# A minibinder against Legionella 4-hydroxybenzoate synthetase

The target is 4-hydroxybenzoate synthetase from Legionella, or possibly one domain of it.

Target sequence: MPPNPDSLLKVNSEPPSGLTCWINSTDSLTEQLKTQTGDACLQLLRQEWCLPNWWDKQVLHIQDKWVMHREILMHSHQYTCWYARTIVPEKSYKNNACFFNRLNKEPLTNLIFNNSSVERVSFIRYPITSETIEYYWLEDFMHQHQLVLWARLAEYKIHAVDSFYLLELLLPDLLECAV

The site combines helices and loops. Target Trp54, Ile133 and Tyr136 offer a largely hydrophobic surface, with charged groups nearby at Lys57 and Glu139. The binder is a 70-residue miniprotein.

Starting sequence: MTKKQALELIDYILEQAEEVVRKNGSKKAKEYIAQLKLMRKYVEKNGPTDENVDDLEAIFFAIRKLKEAA

Here is the predicted structure of the unmutated complex.
Amino acid sequence: MPPNPDSLLKVNSEPPSGLTCWINSTDSLTEQLKTQTGDACLQLLRQEWCLPNWWDKQVLHIQDKWVMHREILMHSHQYTCWYARTIVPEKSYKNNACFFNRLNKEPLTNLIFNNSSVERVSFIRYPITSETIEYYWLEDFMHQHQLVLWARLAEYKIHAVDSFYLLELLLPDLLECAV
Amino acid sequence: MTKKQALELIDYILEQAEEVVRKNGSKKAKEYIAQLKLMRKYVEKNGPTDENVDDLEAIFFAIRKLKEAA
């Protein structure tokens, strides 16, 4: 069942025009950032196994007992451009351990972009606000008290069977570093 | 648990979480408030599930820990 944050949100707004090329990108955001600014640097915040939270179950429809959350910040020079959370259900990890173990030393974009076995099967763009759970995954310096930020939420399948998910929260600094 | 009982429990936990935010601005309490409001909309429409009740109990204890730390 595809991710469905719409059951949680009733915001009808448009993204800023400068964000359009990022929100609608069908390619690697990391490569786009490198191309436009000359620098993309990943900071791992945490990577851990945990019980799926309410958001994981409600939005992603995860039924597994355990999920891996991998949280990162993507920086360019002095700017913090997006927060990302990768969510990997236990079954998907166990069936594809060699694939997911690469995350210990590589960005997710390397695993997805260079692998014909991985297909993006769902892709949703939506606003987040102080009424949205995701907003509170950000520190104050990240969201800078903006009332609305924009999220990209993708479901990927490896070998057409095992799902994993990528949430990217685009931060205000992205517009500053991207001319 | 009935729909009414679940909504009353959500509202009680919301009040507790809002008190934590007033005292120290806890980001985790703010996250729980956002979650509880969304759960309230779900329960109003669909009634509570057993999983919802378990989730509410877990949030209640987490909020109590945040209150004790404040």

Its second helix supplies most of the starting interface, from Lys27 to Met39, while Glu51 and Asp55 on the third helix pair with target Lys57. Each variant makes one replacement in the best design so far, called the reference, and is compared with it. All structures and binding effects here are computed rather than measured, and may be mistaken.

## Helix 2 along the aromatic surface

With p.Gln35Tyr, predicted affinity decreases sharply. Binder Gln35 lies against target Trp54 and Ile133, whereas the tyrosine variant cannot be placed on the target with confidence. A rigid ring may be hard to accommodate here, but there are no reliable new contacts to confirm it.

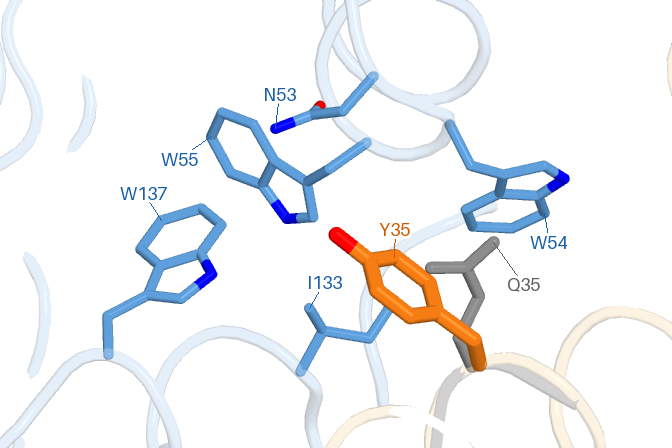
Binder p.Gln35Tyr near target Trp54, Ile133 and Trp137, with the old side chain gray, the new one orange and target residues blue. Here and below, any dashes link polar atoms that lie close in one sampled model; the discussion ignores those that don't recur across predictions.

The replacement p.Ala34Leu also brings a large decrease in predicted affinity. The methyl group of binder Ala34 meets target Ile133 and Tyr136, and with leucine the binding arrangement becomes uncertain. Alanine probably lets the helix approach more closely than a larger side chain would allow.

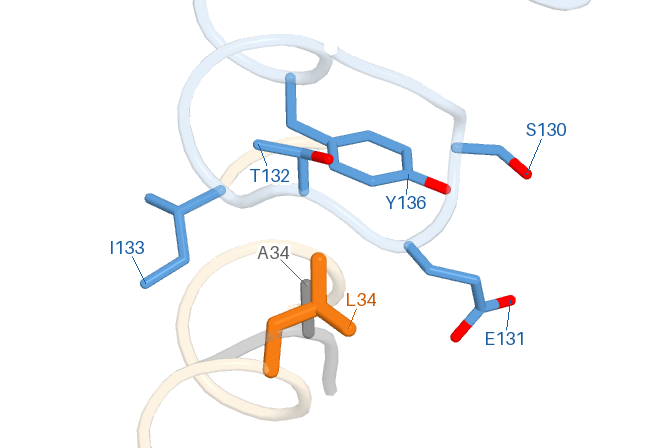
Binder p.Ala34Leu beside target Thr132, Ile133 and Tyr136.

For p.Leu38Tyr, predicted affinity decreases. Binder Leu38 touches target Leu8, Trp54 and Ile133; tyrosine keeps the latter pair and exchanges Leu8 for Leu9. Elsewhere, binder Lys27 gains a hydrogen bond to the backbone of target Leu138, but binder Ala34 loses target Tyr136. The larger ring may shift how the helix sits.

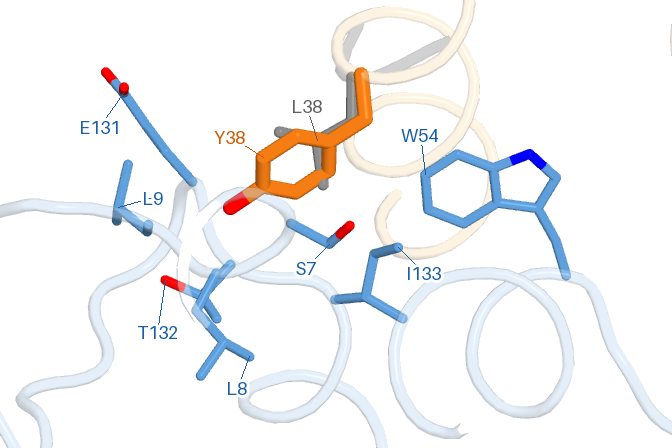
Binder p.Leu38Tyr among target Leu8, Leu9, Trp54 and Ile133.

With p.Lys27Gln, predicted affinity is essentially unchanged, and the reference keeps lysine. Binder Lys27 rests against target Tyr136 and forms a salt bridge with Glu139. Glutamine instead makes hydrogen bonds to the backbone of target Tyr136 and Leu138, which plausibly compensate for the lost packing and charge pair.

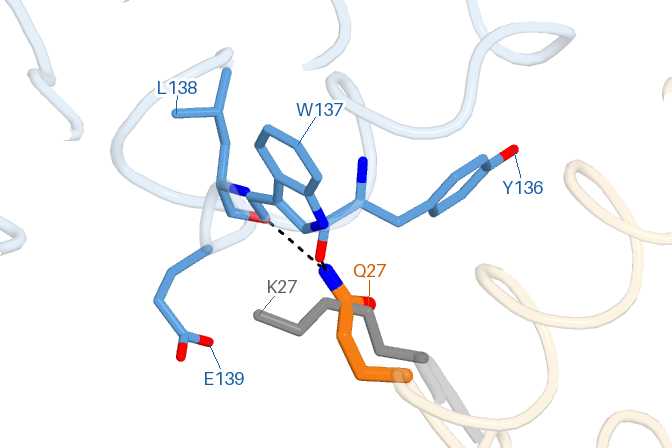
Binder p.Lys27Gln with target Tyr136, Trp137, Leu138 and Glu139.

The variant p.Leu38Val shows a decrease in predicted affinity. Valine keeps target Trp54 and meets Asp6, but no longer reaches Leu8 or Ile133. Binder Lys27 gains the hydrogen bond to target Leu138, and binder Asp55 now touches target Trp54, yet these additions apparently cannot make up for leucine's hydrophobic reach.

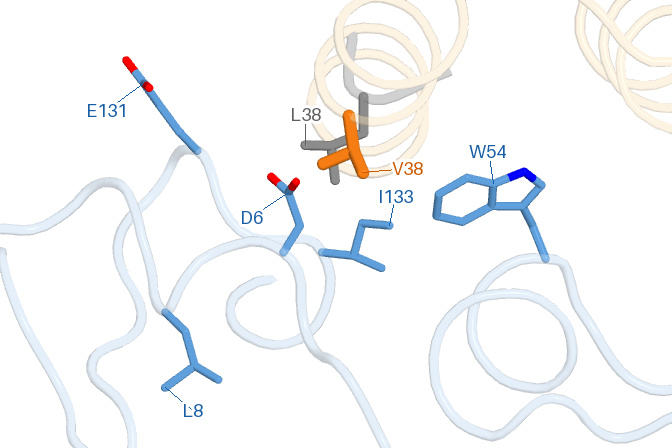
Binder p.Leu38Val near target Asp6, Leu8, Trp54 and Ile133.

After p.Glu31Pro, predicted affinity decreases steeply. Binder Glu31 lies along target Ile133 and Tyr136 and hydrogen-bonds to Trp137; the proline variant yields no dependable model of the complex. Proline removes the carboxylate and tends to disrupt a helix, so either effect could be responsible.

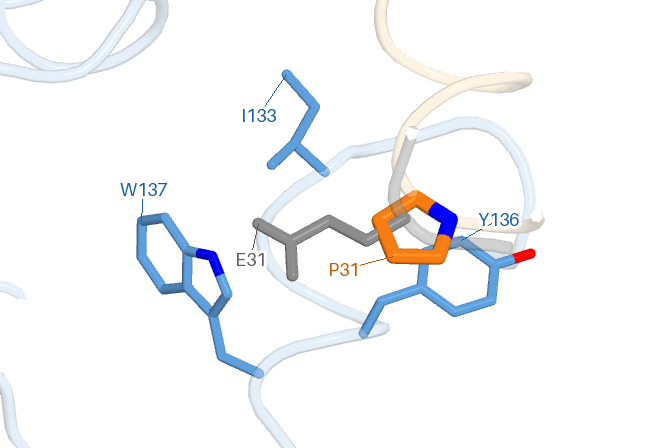
Binder p.Glu31Pro facing target Ile133, Tyr136 and Trp137.

## Helix 3 opposite target Lys57

With p.Glu51Asp, predicted affinity increases, and this variant becomes the reference. Both glutamate and aspartate at binder position 51 contact target Lys57 and form a salt bridge with it. The shorter acid may make that pairing with less flexibility to give up. Binder Lys27 also gains the hydrogen bond to the target Leu138 backbone, but so it does in the unfavorable variants at position 38, and the contacts alone do not explain the gain.

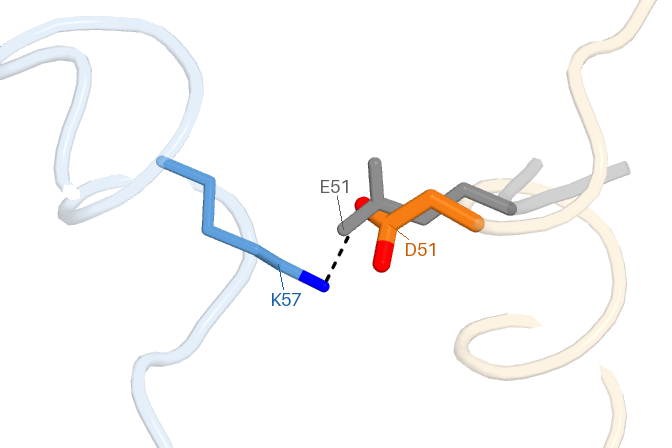
Binder p.Glu51Asp opposite target Lys57.

## The patch around target Trp54

On the reference carrying Asp51, p.Gln35Arg causes a large decrease in predicted affinity. Where binder Gln35 fits against target Trp54 and Ile133, arginine leaves the binder without a trustworthy placement. Its greater length and positive charge may both suit this hydrophobic spot poorly.

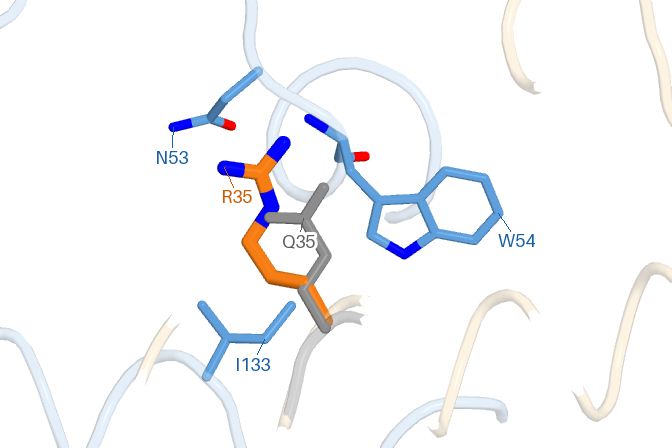
Binder p.Gln35Arg, superposed on the earlier design's pose, near target Asn53, Trp54 and Ile133.

For p.Leu38Arg, predicted affinity decreases greatly. In this reference binder Leu38 touches target Leu8 and Ile133. Arginine finds no consistent partner on the target, and the binder adopts a different pose, suggesting that this patch does not readily bury a charge.

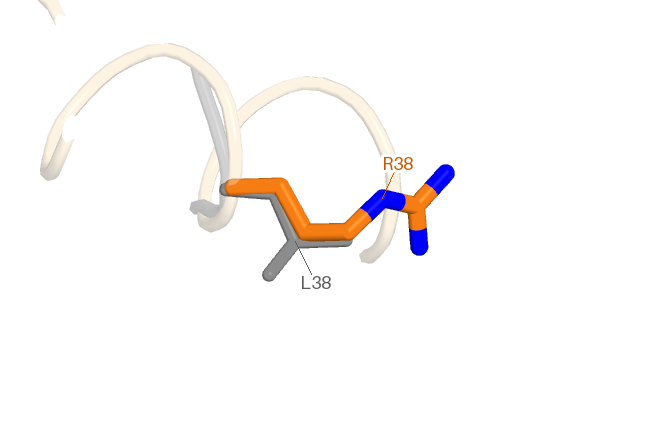
Binder p.Leu38Arg, with the old binder superposed on the new pose and no target residue near enough to draw.

With p.Leu38Lys, the decrease in predicted affinity is again large. The contacts with target Leu8 and Ile133 disappear, lysine makes no lasting ones in their place, and the pose changes. Both charged replacements fare worse than tyrosine or valine, which points to hydrophobicity as the first requirement here and shape as the second.

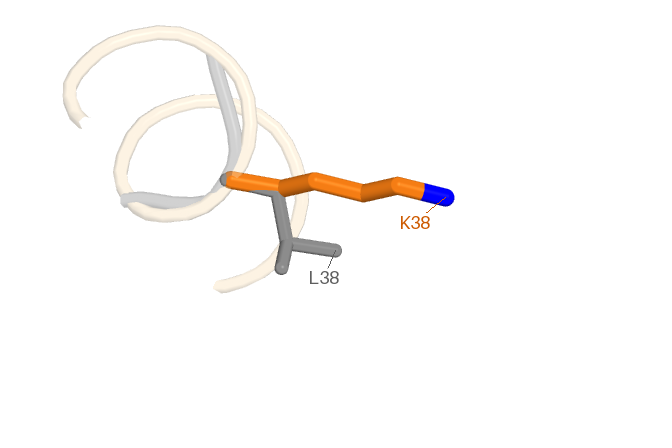
Binder p.Leu38Lys, with the old binder overlaid on the new pose and no target residue within drawing distance.

The replacement p.Met39Gln decreases predicted affinity. Binder Met39 leans on target Trp54, and glutamine does too, so a lost partner is not the explanation. Methionine's nonpolar, polarizable thioether is probably a better match for the indole ring than an amide that prefers water.

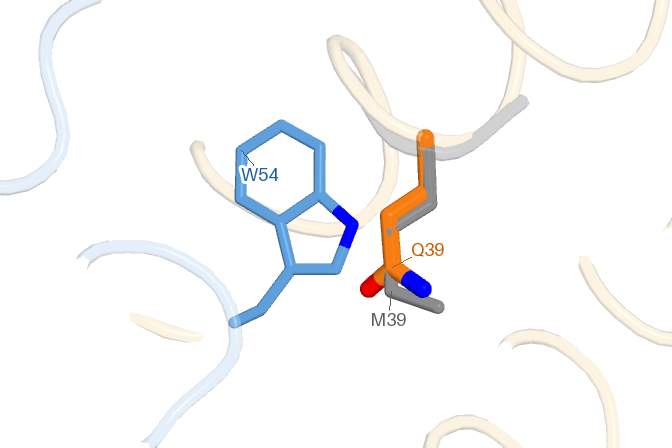
Binder p.Met39Gln beside target Trp54.

## The edge from target Tyr136 to Glu139

With p.Glu31Asp, predicted affinity decreases sharply. Binder Glu31 contacts target Ile133 and Tyr136 and hydrogen-bonds to Trp137, but the aspartate variant has no reliable placement. Since the charge is the same, the likely issue is the missing methylene, which shortens the reach, reduces the packing surface and makes the residue less suited to a helix.

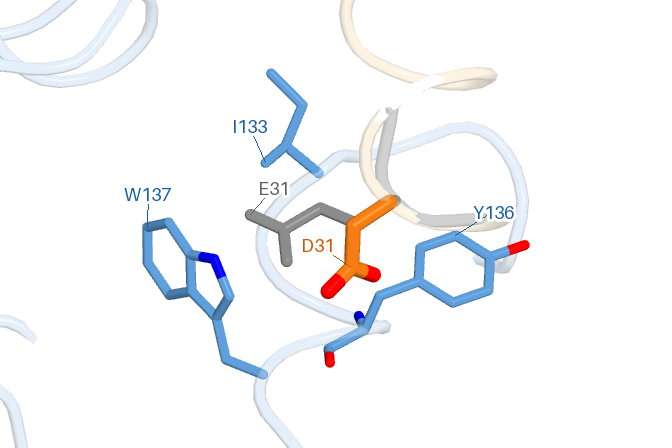
Binder p.Glu31Asp, superposed on the earlier design's pose, with target Ile133, Tyr136 and Trp137.

For p.Lys27Arg, predicted affinity increases, and Arg27 joins Asp51 in the reference. Lysine touches target Tyr136, hydrogen-bonds to the Leu138 backbone and forms a salt bridge with Glu139. Arginine instead hydrogen-bonds to the backbone of target Tyr136 and Trp137 while lying against Tyr136, Leu138 and Glu139. Binder Glu31 also gains packing against target Trp137. The broad guanidinium group seems to fit this stretch of backbone well enough to outweigh the lost salt bridge.

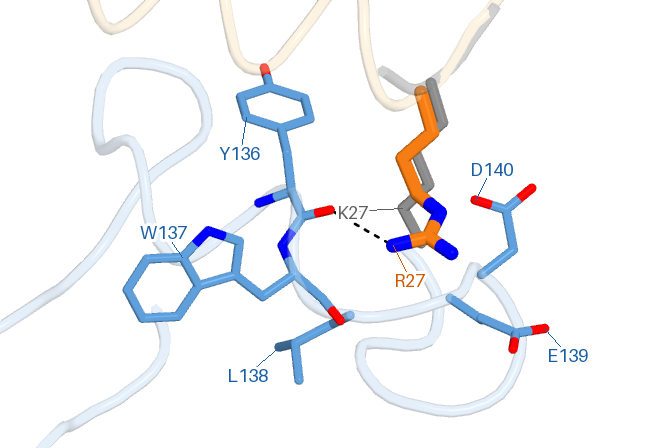
Binder p.Lys27Arg alongside target Tyr136, Trp137, Leu138 and Glu139.

Repeated with Arg27 present, p.Glu31Asp again produces a large decrease in predicted affinity. Binder Glu31 now fits against target Ile133, Tyr136 and Trp137 and retains its hydrogen bond, while the aspartate complex remains uncertain. The neighboring arginine evidently does not relieve the need for the longer acid.

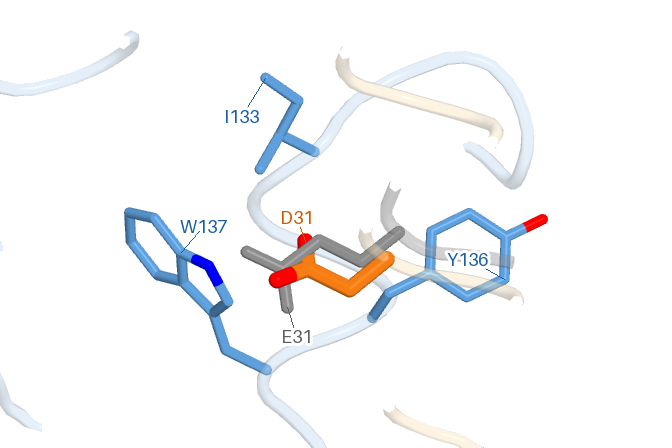
Binder p.Glu31Asp near target Ile133, Tyr136 and Trp137.

## Between target Trp54 and Ile133

In the current reference, p.Gln35Tyr decreases predicted affinity by a wide margin. This time the complex can be modelled, with tyrosine touching target Trp54 and Ile133 as glutamine does. Binder Met39, however, loses its contact with Trp54, consistent with the ring crowding its surroundings.

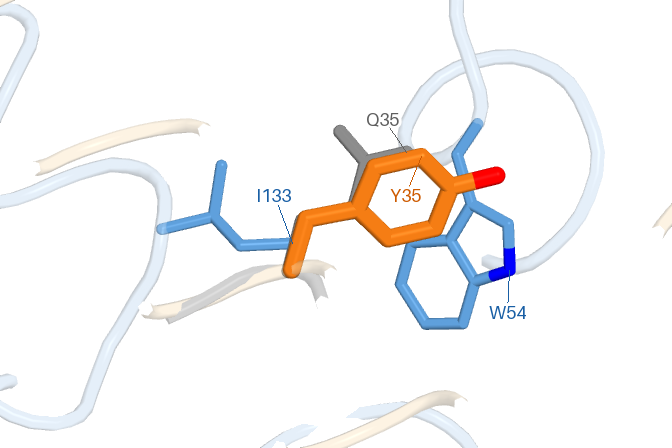
Binder p.Gln35Tyr with target Trp54 and Ile133.

With p.Gln35Val, predicted affinity holds about level, so glutamine stays. Valine preserves the contacts with target Trp54 and Ile133, although binder Glu31 no longer touches Ile133. Set beside tyrosine and arginine, this suggests that modest size matters more at position 35 than the amide does.

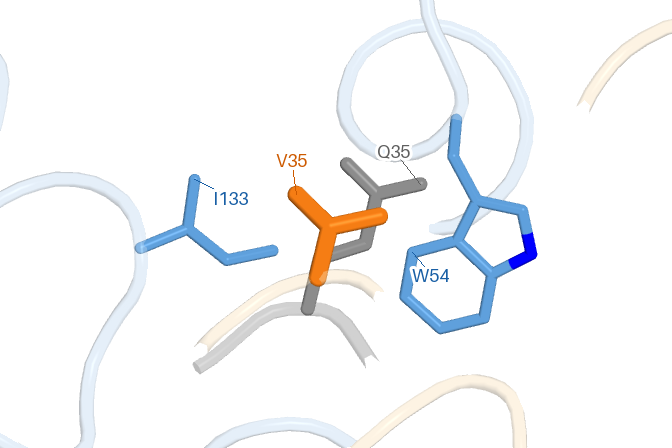
Binder p.Gln35Val with target Trp54 and Ile133.

## The interface as a whole

The best design carries p.Glu51Asp and p.Lys27Arg. Its predicted affinity is far higher than that of the starting design, and its interface is modelled with confidence.

Final sequence: MTKKQALELIDYILEQAEEVVRKNGSRKAKEYIAQLKLMRKYVEKNGPTDDNVDDLEAIFFAIRKLKEAA

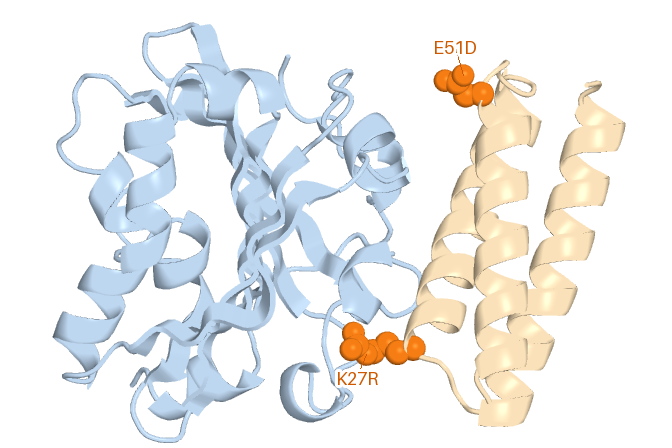
The final complex, with the target pale blue, the binder pale orange and the side chains from p.Lys27Arg and p.Glu51Asp as orange spheres.

The predictions favor a binder whose second helix fits closely over target Trp54, Ile133 and Tyr136. That means a small residue such as alanine at binder position 34, a modestly sized glutamine or valine at 35, and hydrophobic leucine and methionine at 38 and 39. Toward the other end of this face, they favor glutamate at 31, long enough to hydrogen-bond to target Trp137, and arginine at 27 to engage the target backbone. Binder Lys30 also rests against target Tyr136, though no variant tests it.

On helix 3, the untested Asp55 keeps its salt bridge with target Lys57. Aspartate is favored over glutamate at binder position 51, although its own pairing with Lys57 is not among the final contacts. The predictions argue against added bulk at 34 or 35, proline or a shorter acid at 31, a polar amide at 39, and tyrosine, valine or especially a positive charge at 38.